Tuning a minibinder against UPF0122 protein GX864_03605

Target, UPF0122 protein GX864_03605 from the Terrabacteria group: MEEIILLNELYDYYGELLTEKQRFYFEKYYFENLTMQEIAEIESVSKNAVSKQLDTIVKKLKDYEDKLKLKNKKENIRKIINKLDQEVQEEIEKHL

Starting binder, 87 residues: MRRRRRRRRRRGRSGEEKERTRERLREMGEQQVKNAKEAKELYYELYKKYKEQGDEELAKIFYELYLEQIERIEEIPKIFGEAIAKV

Computed backbone of the complex, before any changes:
Amino acid sequence: MEEIILLNELYDYYGELLTEKQRFYFEKYYFENLTMQEIAEIESVSKNAVSKQLDTIVKKLKDYEDKLKLKNKKENIRKIINKLDQEVQEEIEKHL
Amino acid sequence: MRRRRRRRRRRGRSGEEKERTRERLREMGEQQVKNAKEAKELYYELYKKYKEQGDEELAKIFYELYLEQIERIEEIPKIFGEAIAKV
């Protein structure tokens, strides 16, 4: 899976768990396509500080998925239950 | 961007906005725990069902899903509690 696609999906699941500052950095870089240098100028910090913040944010999003598994749960469970009775599929979907 | 930009010139400043965010996170965490508990019970029942029917592959899948819900029930309060504290 392409890394950018994965990060966008994880952000949809877990972005509200990030701080406002972390969401700002993520959105500027990944959604608005600003360079790290451009973000650094806006925030009055070094480019290296922006890079470290983005690395931290990505690690947090992946750690949330490792522990909460919201993306993995939906993708894997739907594949597994596709062959089951519709009633069972519907009951499992209630908890996804 | 006009009206929305002016309202957002200060990130997370309003005490009312922060408390609204905390309440939303509490509700999300509570709903996730409730869902995990209900899923845990469902997956254990499905594990028993398919084990009784001799479908060992499907039984194993539901047993593993059941164990995942136990872990989620433990982790959700930790993760959401930390997020609330950082609002």

The site is largely helical. It includes the target's hydrophobic L17, L68, I77, I80, V88 and I92, along with charged residues such as E16, K60 and K73. The binder has an arginine-rich opening loop followed by two helices. All structures and binding effects here are computed, and none has been measured. Each step swaps binder residues in the baseline, the best design so far.

Problem 1. In helix 2, the binder's L65 rests against target I77. What does L65F do?

Solution. Predicted binding is unchanged, and the baseline stays. The ring reaches target I80 as well as I77, and binder E71 gains a salt bridge to target K69. The patch seems to accept a larger hydrophobe without rewarding it.

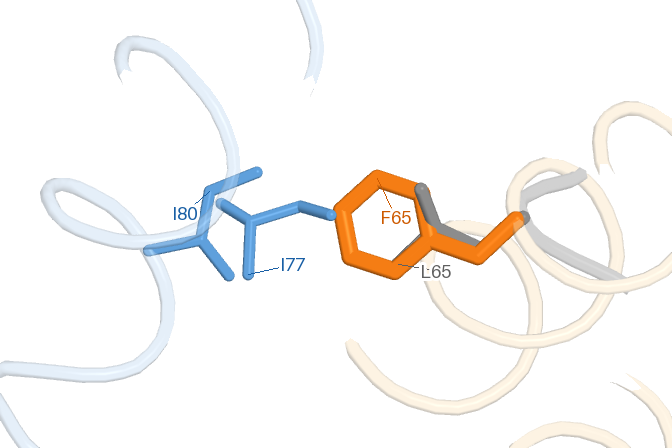
L65F beside target I77 and I80, with the old side chain gray, the new one orange and target residues blue. In every panel, a dashed line is a polar contact in that particular model; some don't hold up in repeat predictions, and the text doesn't count them.

Problem 2. Binder L25, in helix 1, touches target E16, while I79, in helix 2, meets target L17, Y64, K67 and L68. How do L25Y and I79F fare together?

Solution. The design ranks about level, so neither swap is kept. Y25 lies against target L17 and hydrogen-bonds to Y64, while F79 holds the old partners except L17. Binder R20 gains a salt bridge to target E20, but R24 loses its bridge to target E16. Gains and losses may cancel.

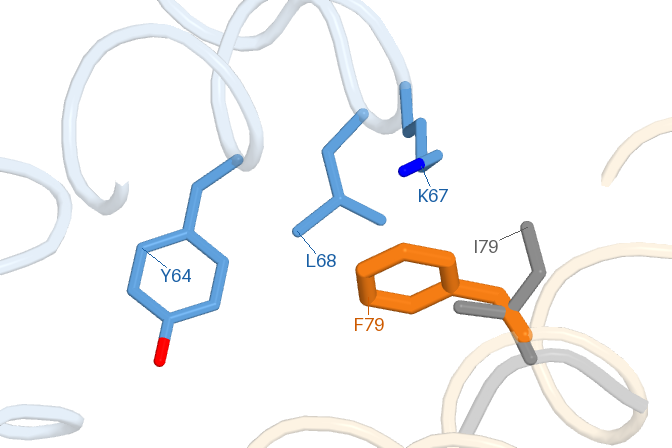
I79F near target Y64, K67 and L68, with the old binder laid onto the new pose.

Problem 3. The binder's loop residues R7 and R13 have no lasting target contact. What follows from R7A with R13L?

Solution. Predicted binding is improved, and both swaps enter the baseline. A7 only grazes target I42, and L13 grazes E20. However, binder R10 now lies against target K21 and F24 and forms a salt bridge with E43. Thinning the crowded positive charge may let the loop settle, though neither swap can be credited alone.

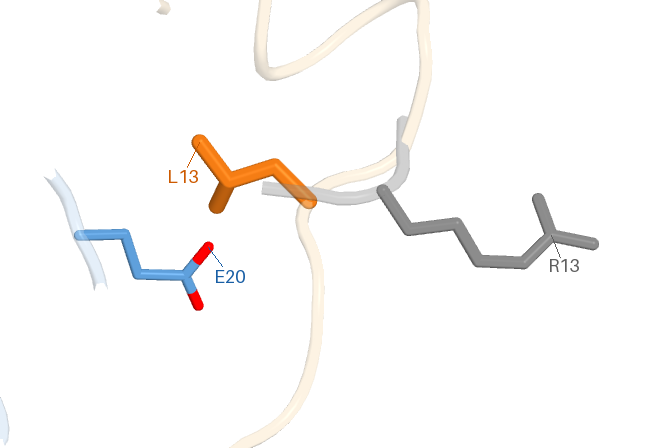
R13L next to target E20.

Problem 4. Binder Y50, in helix 1, brushes target L84 and V88, and E82, in helix 2, forms a salt bridge with target K60. What happens with Y50F and E82R?

Solution. Predicted binding is sharply reduced, and the pair is dropped. The binder cannot be placed with confidence, so its new contacts are unknown. Turning an acid into a base opposite K60 could replace attraction with repulsion, but the lost tyrosine hydroxyl may also matter.

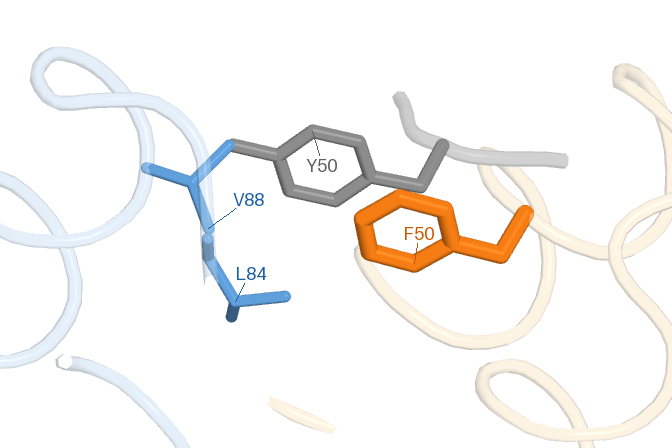
Y50F with target L84 and V88.

Problem 5. In helix 2, binder R72 touches target L68, hydrogen-bonds to its backbone and sits near K73. Binder K86 touches target T19 near K60. What is the effect of R72L plus K86N?

Solution. The pair is predicted to boost binding and is carried forward. L72 stays against L68 without the hydrogen bond, and N86 only skims T19 and K60. Binder I79 loses touch with target L17. Each swap removes a positive charge beside a target lysine, so reduced repulsion is a plausible reason, with their shares unresolved.

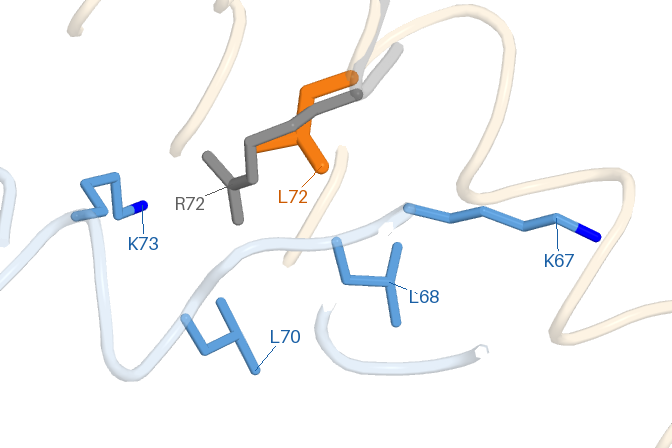
R72L among target K67, L68, L70 and K73.

Problem 6. In the loop, binder R10 lies against target E20, K21, F24 and E43, forming salt bridges with the glutamates. How does R10S compare?

Solution. It ranks worse, and arginine stays. S10 makes no persistent contact. Serine is short and neutral, so it probably can neither span the glutamates nor cover the F24 ring.

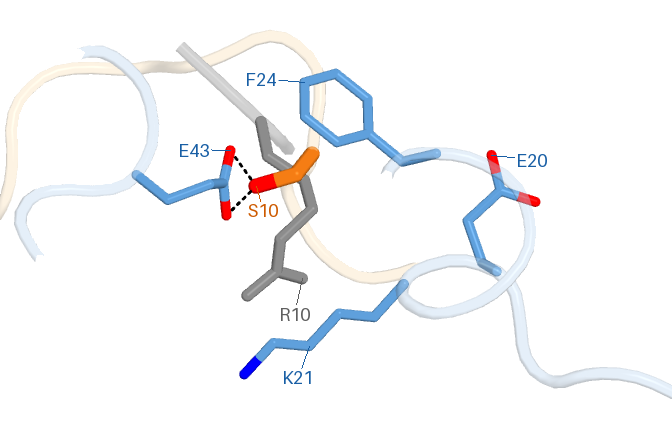
R10S with target E20, K21, F24 and E43.

Problem 7. Binder R4, in the loop, has no stable partner, and F80, in helix 2, leans on target L17. What do R4G and F80V do?

Solution. Predicted binding is reduced, so both are discarded. G4 also has no partner, V80 scarcely reaches L17, and binder R10 loses its bridge to target E20. Binder L25 and M28 pick up L17, apparently without compensating. Valine may be too small, or glycine may loosen the loop.

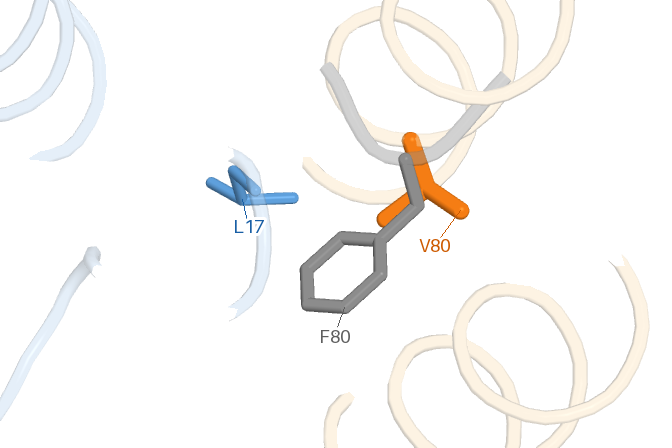
F80V beside target L17.

Problem 8. In helix 2, binder E57 makes no regular target contact and Q69 brushes target K73. What comes of E57I with Q69T?

Solution. Predicted binding holds steady, as does the baseline. I57 finds no partner and T69 still only brushes K73, although binder I79 regains target L17. Both positions seem too peripheral to matter much.

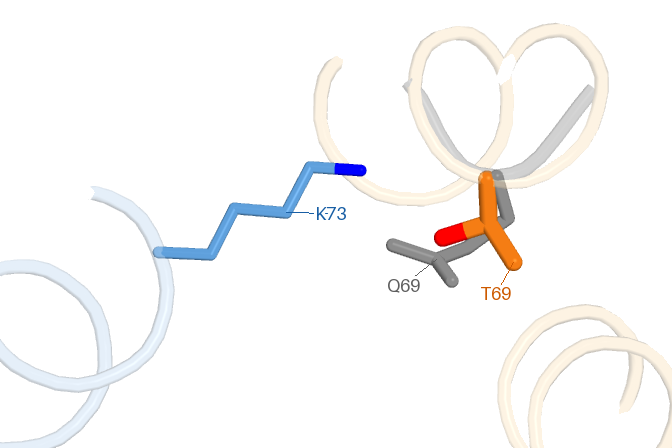
Q69T near target K73.

Problem 9. Binder R10 bridges target E20 and E43 while touching K21 and F24. What does R10K do?

Solution. The swap is predicted to diminish binding and is not kept. K10 holds no lasting contact, and binder L58 leaves target L84. Positive charge alone appears insufficient. Arginine's flat guanidinium group offers more hydrogen bonds and a broader packing surface than lysine's amine.

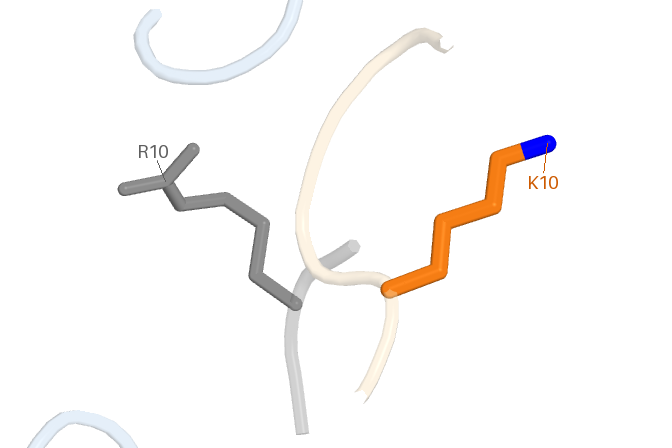
R10K, with the old binder superimposed on the new pose.

Problem 10. In the loop, binder R8 rests on target I42, and R10 covers target E20, K21, F24 and E43. How do R8K and R10S fare?

Solution. This design ranks worse and is set aside. K8 loses I42, and S10 keeps only F24. Since R10S alone already reduces predicted binding, the missing salt bridges could explain the result without any cost from R8K.

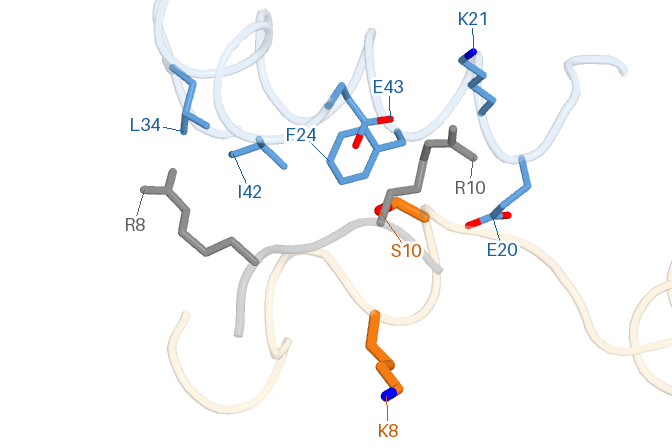
R10S and R8K with target E20, K21, F24, I42 and E43.

Problem 11. Binder R8 lies against target I42. What is the effect of R8M?

Solution. Predicted binding is essentially unchanged, and R8 remains. M8 keeps the I42 contact, which suggests that this packing needs no positive charge.

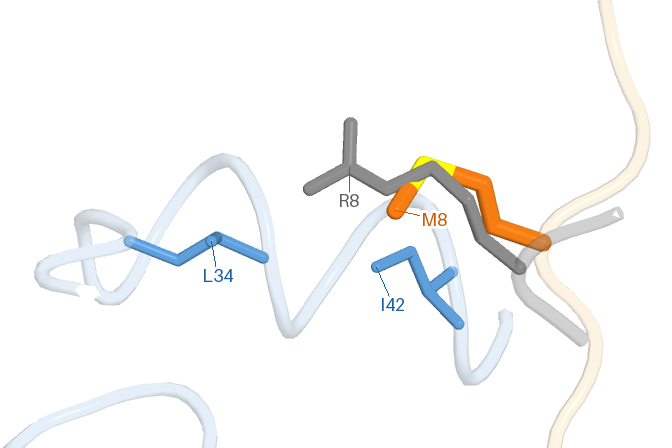
R8M near target L34 and I42.

Problem 12. In helix 1, binder L42 nestles against target E91, I92 and H95, while Y50 grazes target L84 and V88. What follows from L42Q with Y50A?

Solution. Predicted binding is reduced, and the baseline stands. Neither new residue keeps a stable contact. Binder E38 also loses target H95, and F62 loses target L84. A polar glutamine and a small alanine probably leave this mostly hydrophobic surface poorly covered, though their effects cannot be separated.

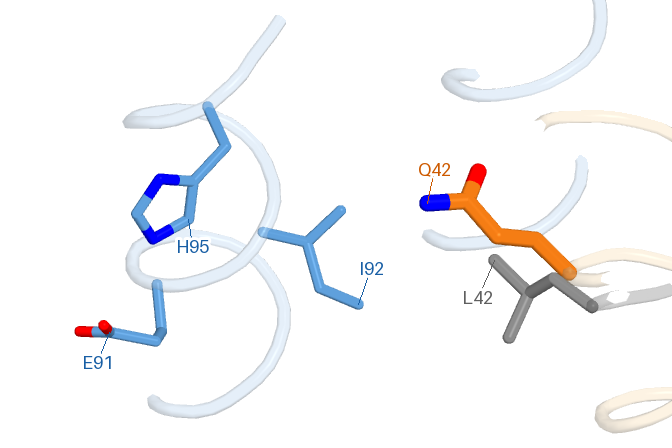
L42Q with target E91, I92 and H95.

Problem 13. Binder R11, in the loop, skims target E20, and F80 presses on target L17. What do R11E and F80I do?

Solution. They are predicted to diminish binding, and neither is retained. E11 has no steady partner, I80 hardly meets L17, and binder R10 again loses its bridge to target E20. A new acid near E20 could repel it, while isoleucine, like valine, may lack the ring's reach. Either swap could be responsible.

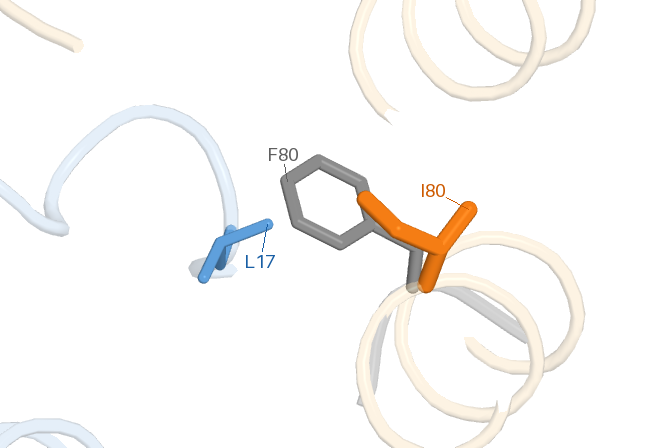
F80I beside target L17.

Problem 14. Binder R8 touches target I42, and R10 pairs with target E20 and E43. How does R8S with R10S compare?

Solution. It ranks worse, leaving the baseline intact. S8 grazes target E43, while S10 touches F24 and hydrogen-bonds to E43. That neutral bond seems a poor substitute for arginine's salt bridges, consistent with the other swaps at position 10.

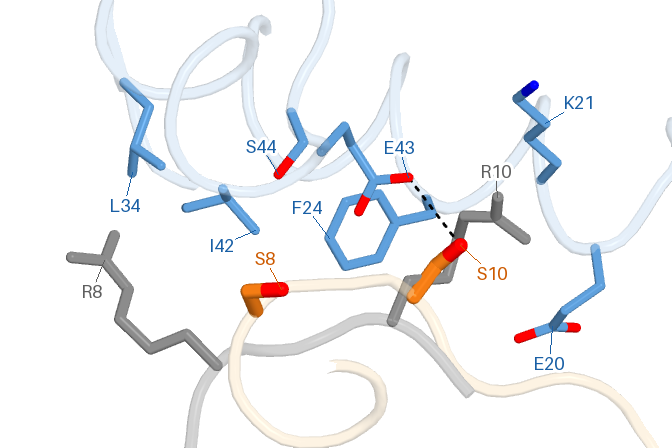
R10S and R8S with target E20, K21, F24, I42 and E43.

Problem 15. In helix 2, binder I61 sits against target I80. What does I61L do?

Solution. Predicted binding stays about the same, so isoleucine remains. L61 still meets I80, and binder L58 adds a contact with target K83. Either branching pattern seems to suit this hydrophobic spot.

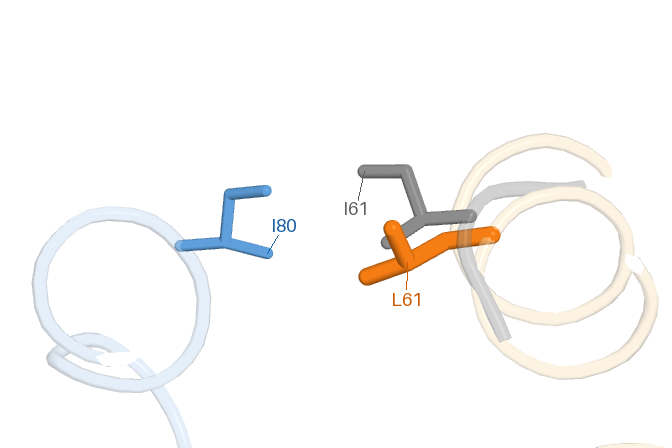
I61L against target I80.

Problem 16. Binder I79, in helix 2, touches target Y64, K67 and L68. What is the effect of I79V?

Solution. Predicted binding is improved, and V79 joins the baseline. It keeps the same partners, while binder E68 gains target K73 and L72 gains target L70. The smaller side chain may let the helix settle closer. Bulk is not clearly harmful, however, since phenylalanine here, paired with L25Y, ranked level in step 2.

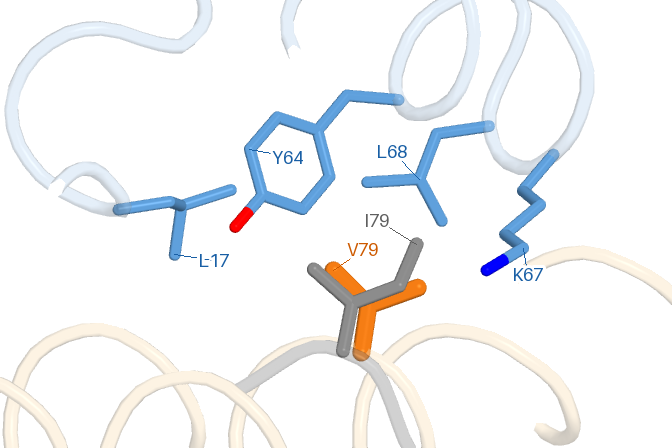
I79V among target L17, Y64, K67 and L68.

The best design carries R7A, R13L, R72L, I79V and K86N. It ranks far better than the start, with a confidently predicted interface.

Final binder: MRRRRRARRRRGLSGEEKERTRERLREMGEQQVKNAKEAKELYYELYKKYKEQGDEELAKIFYELYLEQIELIEEIPKVFGEAIANV

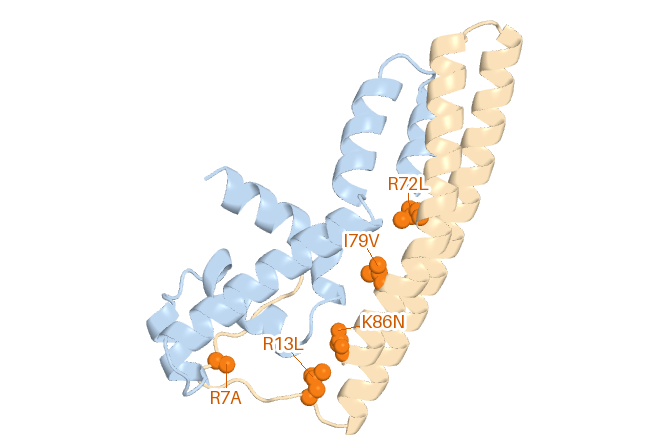
The whole final complex, with the target pale blue, the binder pale orange and side chains that differ from the start as orange spheres.

The predictions favor a broad hydrophobic face on the binder. Its L42, Y43, L46 and F62 gather around target I92, while L58, I61 and L65 cover target L84, I80 and I77. Leucine or isoleucine serves at 61, and leucine or phenylalanine at 65. Farther along, binder L72 and a compact V79 meet target L68, and F80 and A83 meet target L17.

Among charged contacts, the clearest predicted preference is for arginine at binder position 10, spanning target E20 and E43, where serine and lysine both fall short. The modelled complex also pairs binder R24 with target E16 and binder E82 with target K60.

Paired swaps give more tentative guidance. They favor neutral residues at binder positions 7 and 13, and argue against positive charges at 72, 82 and 86, near the target's lysines. They also caution against shrinking binder F80, making L42 polar, replacing Y50 or putting an acid at position 11.